Researcher: The target is the CS domain of chimpanzee dynein axonemal assembly factor 4: LQVSDYSWQQTKTAVFLSLPLKGVCVRDTDVFCMENYLKVNFPPFLFEAFLYAPIDDESSKAKIGNDTIVFTLYKKEAAMWETLS

The starting nanobody, numbered sequentially like the target, is: EVQLLESGGGEVQPGGSLRLSCAASGFTFSDYSMSWYRQAPGKQREWVSTILTSGWITYAESVKGRFTISRDNAKNTLYLQMSSLRAEDTAVYYCAAVREYREGGEIYLGSKPDYWGQGTLVTVKP

Folding the sequences together gives this model.
Amino acid sequence: LQVSDYSWQQTKTAVFLSLPLKGVCVRDTDVFCMENYLKVNFPPFLFEAFLYAPIDDESSKAKIGNDTIVFTLYKKEAAMWETLS
Amino acid sequence: EVQLLESGGGEVQPGGSLRLSCAASGFTFSDYSMSWYRQAPGKQREWVSTILTSGWITYAESVKGRFTISRDNAKNTLYLQMSSLRAEDTAVYYCAAVREYREGGEIYLGSKPDYWGQGTLVTVKP
């Protein structure tokens, strides 16, 4: 099941992506990230994005809240993105 | 001492199959995400597939449906079953390991491998 009810905001240097977990336990959530790609598995749901531009995945992180994961994705090139993907 | 030792490479006809193995030692295998990468002559190393500590699997689009990654934590071994091989799959295949980090409600997203194997050559004949 593909997820579409995420939200995101940005600065020239960072993307902040909020993903509701829909009651799925945090321990059942898998995250895979590369420079242009983010995939989050929280069965039966899946979030997948082929990012608009490269990020520095080594400095990027996710913070787990009560029913939300918030991603801070640092951009490799400072610029405003037209879309998330 | 950490070691990742790939085997199972060789020559194969187009459409053929090979099974690669990667024997690991010197670290707690079950704590690491395991990946395969490959490097064709004159090309940059590219990611092929990853299996997380949870068992969750992801593939590069170019190999999806043809390659199957698996791991056996009891044998400290990572596998790659390759089928429907094509000339573009010719490369040195590398096993790689990444320690998963999850502290205080934070997940660190970096995927740069902590350890690399020596590689095993796969050649798909024309």

Modeller: Every structure and binding effect here is computed, not measured.

Researcher: Binder W56 lies against target D30, F32, K39 and N41, V98 has no steady contact, and G105 pairs backbones with target I64. Does W56Y+V98R+G105I affect binding?

Modeller: Predicted binding improves, making this the baseline. Y56 loses target F32 but hydrogen-bonds to K39, R98 forms a salt bridge with target E58, and I105 keeps the backbone bond. The new polar contacts may help, though no substitution is isolated.

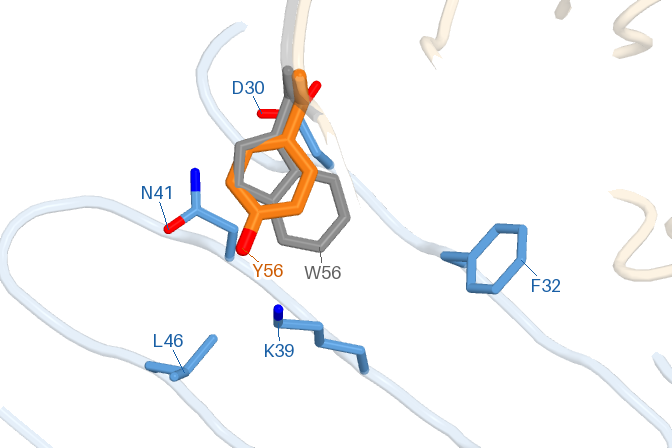
W56Y, old side chain gray and new orange, with target D30, F32, K39, N41 and L46 in blue. In every panel, a dashed line is a polar contact in that particular model; the text counts only contacts that most of the models share.

Researcher: Binder T58 touches target F32, while the G110 and K112 backbones bond to target D57 and E58. How would T58I+G110R+K112Q change the interaction?

Modeller: Predicted binding stays similar, so the baseline stands. Those contacts persist, and R110 replaces K112 in leaning against target E58. Binder R98 loses its salt bridge and S111 its bond to target C33, so gains and losses may cancel.

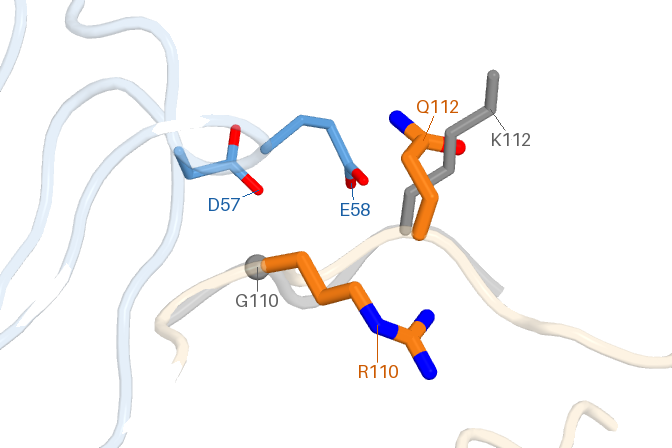
G110R+K112Q beside target D57 and E58.

Researcher: Binder E106 forms a salt bridge with target K61 and rests against K63. After E106F, how well does the nanobody bind?

Modeller: About as well in the prediction, so E106 stays. F106 still touches target K63, now joined by binder I105. Contact with that lysine's hydrocarbon stem may offset the lost bridge.

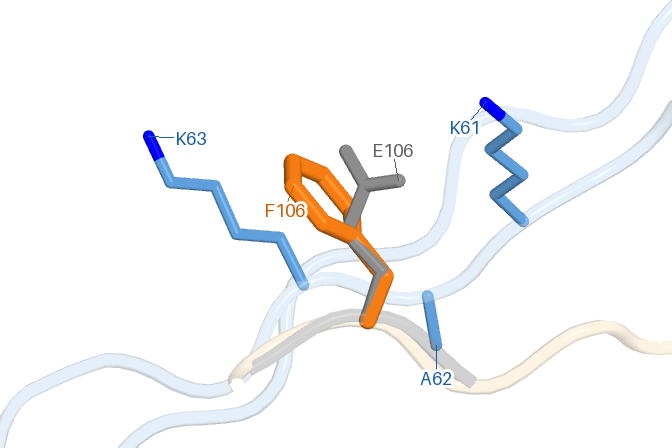
E106F beside target K61, A62 and K63.

Researcher: Binder L52 touches target D30, T58 meets target F32, and I105 pairs backbones with target I64. Could L52A+T58I+I105G tighten the hold?

Modeller: No, the modelled hold is much looser. A52 loses target contact, I58 additionally reaches target Y37 and K39, and G105 keeps its bond. Glycine may make the binder's CDR3 loop more flexible, but the contacts don't single out a cause.

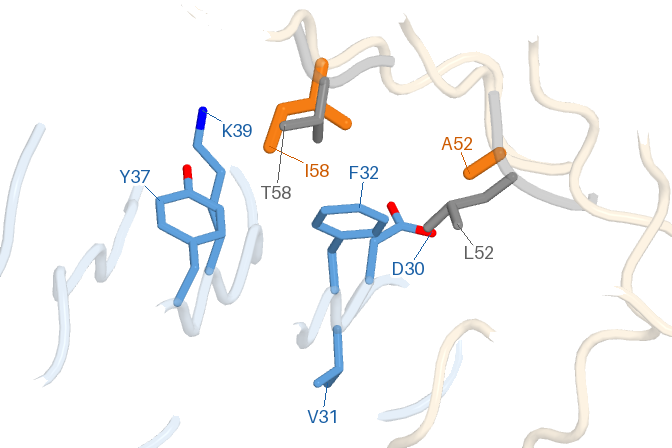
L52A+T58I with target D30, V31, F32, Y37 and K39.

Researcher: Binder T58 sits against target F32. Is the T58V variant a stronger binder?

Modeller: Yes, it is predicted to be stronger and becomes the baseline. V58 keeps that contact, although binder L52 eases away from target D30. Valine swaps threonine's hydroxyl for a methyl, which plausibly suits the aromatic ring without adding much bulk.

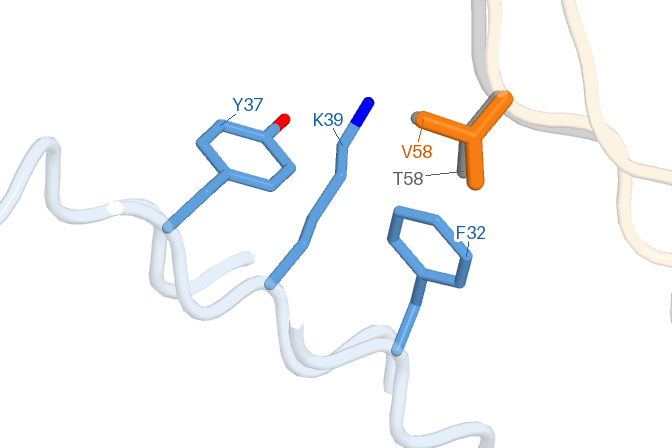
T58V beside target F32, Y37 and K39.

Researcher: Binder G104 has no steady partner, whereas S111 hydrogen-bonds to target C33, D57 and E58. Tell me whether G104N+S111V affects binding.

Modeller: Predicted binding weakens sharply, and no reliable complex emerges. Valine lacks serine's hydrogen-bonding hydroxyl, a likely cause, though replacing glycine could also strain the loop.

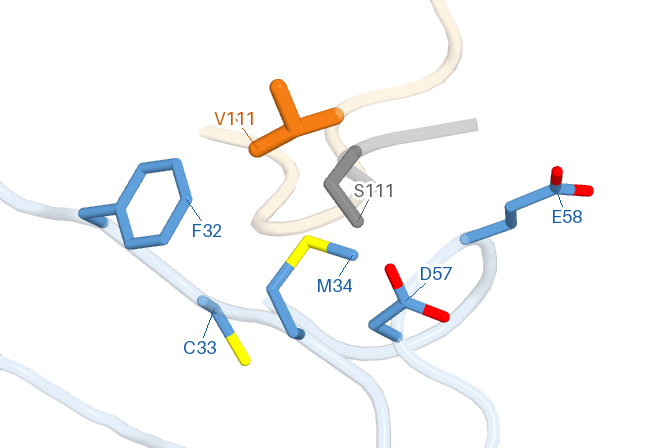
S111V with target F32, C33, M34, D57 and E58.

Researcher: Binder I105 meets target I64 through its backbone. How would I105Y change the interaction?

Modeller: Little change is predicted, so I105 stays. Y105 keeps the bond and adds side-chain contact with target I64. The backbone pairing seems to matter more than extra bulk.

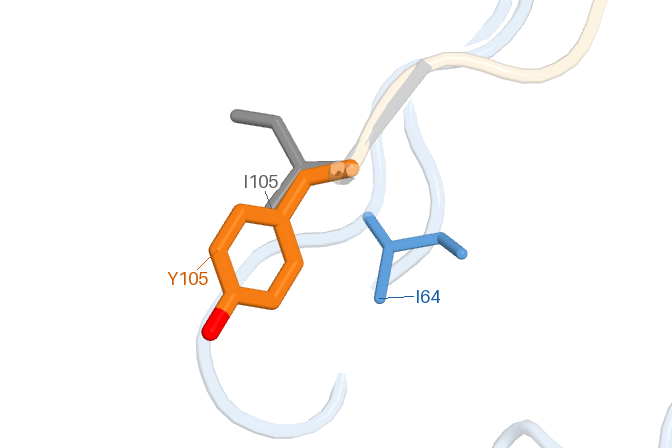
I105Y beside target I64.

Researcher: Binder L109 nestles among target C33, S60, K61 and F71, and G110 pairs backbones with target D57. How well does L109M+G110Y bind?

Modeller: Far less well, by prediction. M109 additionally reaches target L73, but Y110 trades its backbone bond for contact with target E58. Binder R98 loses its bridge and S111 some hydrogen bonds, suggesting that the larger residues disturb this stretch.

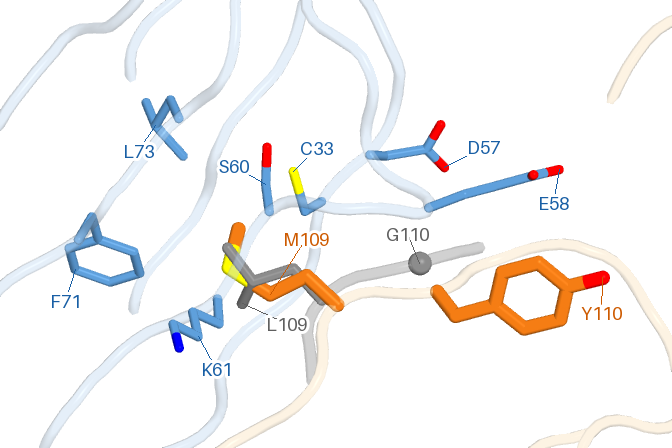
L109M+G110Y with target C33, D57, E58, S60, K61, F71 and L73.

Researcher: Binder Y56 covers target D30, K39 and N41; I107 bonds to target A62 and touches I64; Y108 grazes target S60. Could Y56I+I107M+Y108L give a tighter hold?

Modeller: No, the expected hold is far looser, and the binder cannot be placed reliably. Losing aromatic surface or reshaping residue 107 might be responsible, but these effects can't be separated.

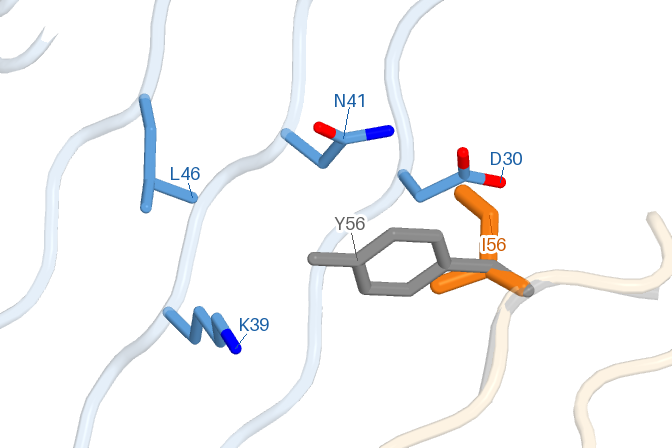
Y56I laid onto the baseline pose, with target D30, K39, N41 and L46.

Researcher: Binder V58 touches target F32, and I105 bonds to target I64. Is V58P+I105L a stronger binder?

Modeller: No, it is predicted to be weaker. Both contacts survive and L105 adds packing against target I64, so contacts don't explain it. Proline, lacking a backbone NH, may unsettle the binder's own strand.

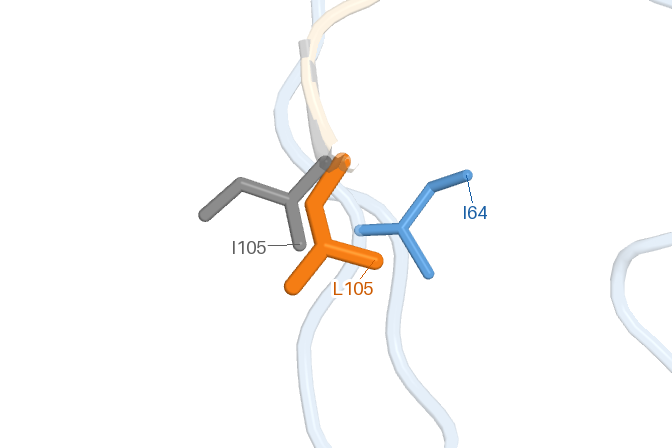
I105L beside target I64.

Researcher: Binder L52 skims target D30, V31 and F32, E106 has salt bridges to target K61 and K63, and Y108 brushes target S60. Does L52W+E106N+Y108L affect binding?

Modeller: Computed binding weakens greatly, leaving no dependable pose. Since E106F tolerates losing the charge, crowding by tryptophan or loss of the Y108 ring seems likelier to blame.

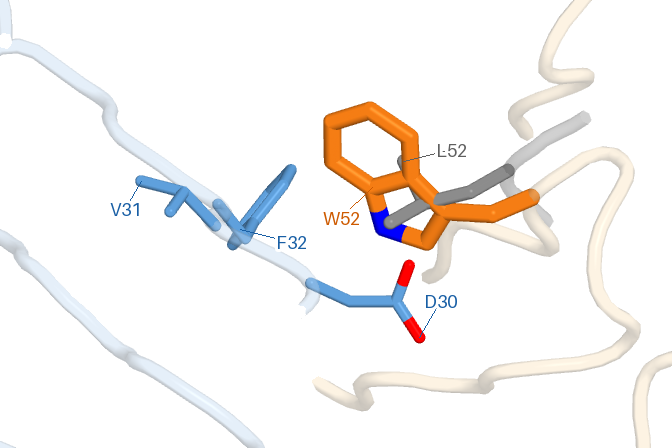
L52W beside target D30, V31 and F32.

Researcher: Binder L109 rests against target F71 and its neighbours, while G110 and S111 bond to target D57. How would L109G+G110E+S111D change the interaction?

Modeller: It is predicted to weaken it severely, with no trustworthy arrangement. The variant removes a hydrophobic anchor and brings negative charges toward target D57 and E58, and either could be costly.

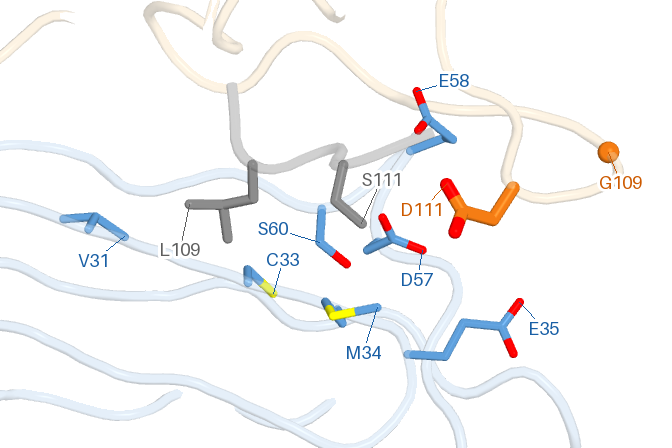
L109G+S111D laid onto the baseline pose, near target C33, D57, E58 and S60.

Researcher: Binder Y56 contacts target D30, K39 and N41, while I105 and G110 pair backbones with target I64 and D57. After Y56L+I105G+G110P, how well does it bind?

Modeller: Much less well in the model. L56 loses target K39, and G105 keeps its bond while P110 does not. Binder R98's bridge and some S111 bonds also disappear. Proline's rigid backbone may distort the loop, though the other substitutions could contribute.

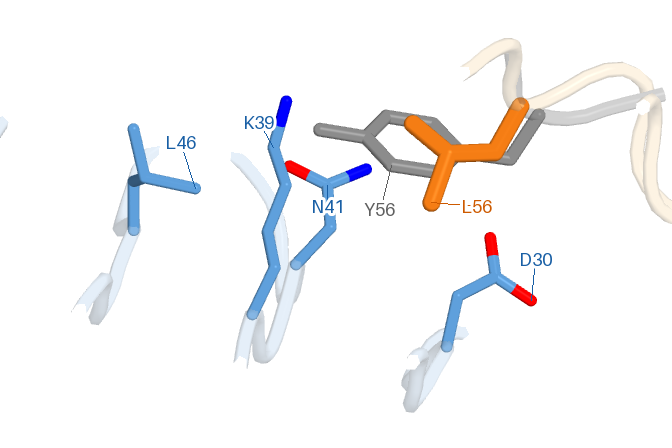
Y56L with target D30, K39, N41 and L46.

Researcher: Binder T50 touches target F32, L52 skims target D30 through F32, and I107 leans on target I64. Could T50W+L52Y+I107V tighten the hold?

Modeller: No, the predicted hold is far looser. W50 still meets target F32, and Y52 settles against that strand, hydrogen-bonding to target V31. However, V107 loses target I64, binder R98 its bridge, and S111 its bonds to target D57. The large rings may lever CDR3 out of position.

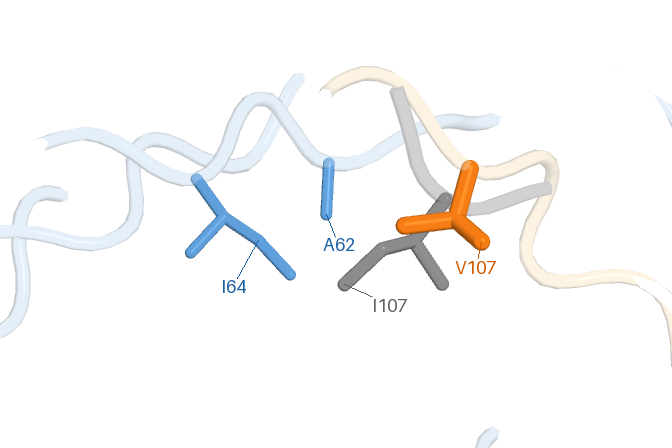
I107V beside target A62 and I64.

Researcher: Binder R98 pairs with target E58, and L109 sits among target C33, S60, K61 and F71. Is R98Y+L109Y stronger?

Modeller: No, it is modelled as much weaker, and its placement is uncertain. Y98 cannot form the salt bridge, and Y109 may be too large for leucine's niche.

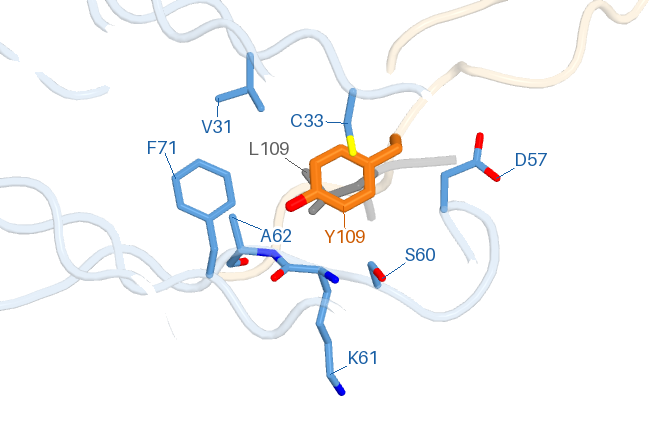
L109Y with target C33, S60, K61 and F71 among the surrounding residues.

Researcher: Binder Y101 has no lasting target contact, and E106 pairs with the charges of target K61 and K63. Tell me whether Y101R+E106I affects binding.

Modeller: Predicted binding improves, and this becomes the baseline. I106 lies against both lysines, while R101 finds no steady partner. Isoleucine may fit their hydrocarbon stems better than phenylalanine, which reaches only target K63, but an indirect contribution from R101 remains possible.

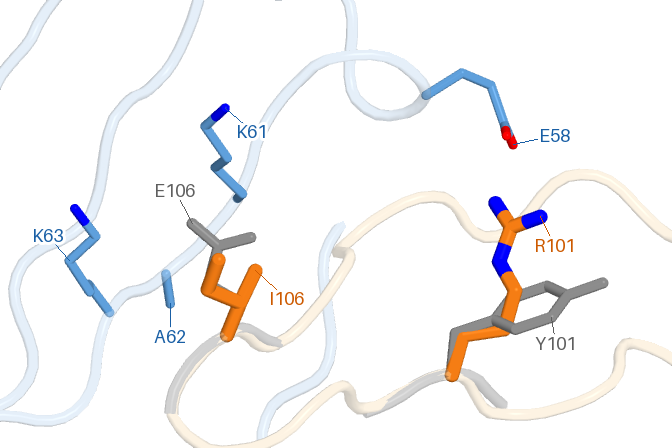
Y101R+E106I with target E58, K61, A62 and K63.

Researcher: Binder L109 occupies the niche formed by target C33, S60, K61 and F71. How would L109R change the interaction?

Modeller: It is expected to weaken it greatly. The pose shifts, with R109 lying against target D57 and E58 and bonding to the D57 and S60 backbones. Binder I105 and I107 lose their backbone pairing. The niche probably cannot accommodate a long, charged side chain.

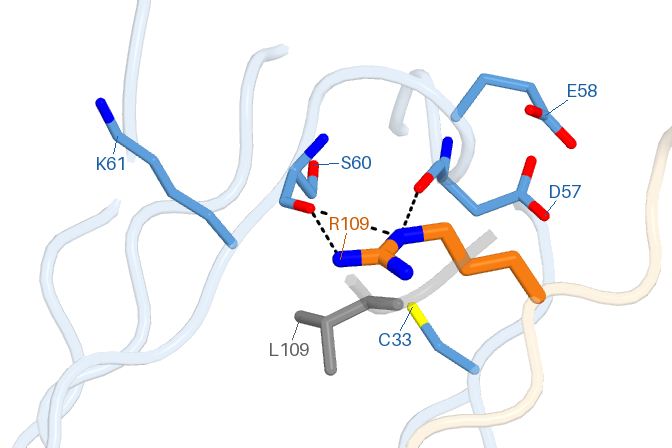
L109R, with the baseline binder laid onto the new pose, near target C33, D57, E58, S60 and K61.

Researcher: Which design is best overall?

Modeller: The one carrying W56Y+T58V+V98R+Y101R+G105I+E106I, predicted to bind far better than the start, with a confidently modelled interface: EVQLLESGGGEVQPGGSLRLSCAASGFTFSDYSMSWYRQAPGKQREWVSTILTSGYIVYAESVKGRFTISRDNAKNTLYLQMSSLRAEDTAVYYCAARRERREGIIIYLGSKPDYWGQGTLVTVKP

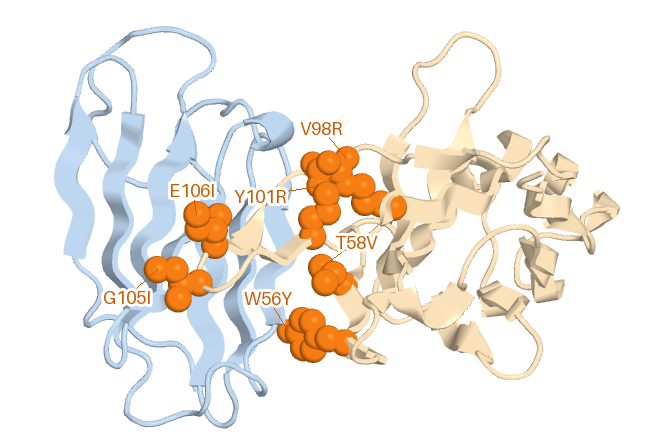
The final complex, target pale blue and binder pale orange, with substituted side chains as orange spheres.

Researcher: What does this target want from a binder?

Modeller: The predictions favor a CDR3 whose backbone at 105, 107, 109 and 110 pairs with target I64, A62, S60 and D57. They favor leucine at 109 for the niche by target F71, and a small hydrogen-bonding serine at 111. Binder R98 opposite target E58 and I106 along the target lysines also fit, though neither is tested alone.

Target F32 is covered by binder W47, T50 and V58, with compact, nonpolar valine preferred over threonine at 58. Nearby, binder S54 bonds to target D30, and aromatic Y56 spans target D30, K39 and N41.

The predictions argue against arginine at 109 and, from combined substitutions only, against large rings at 50 and 52, proline at 58 or 110, and acidic residues at 110 and 111. Extra contacts appear not to help when they cost CDR3 its hydrogen bonds.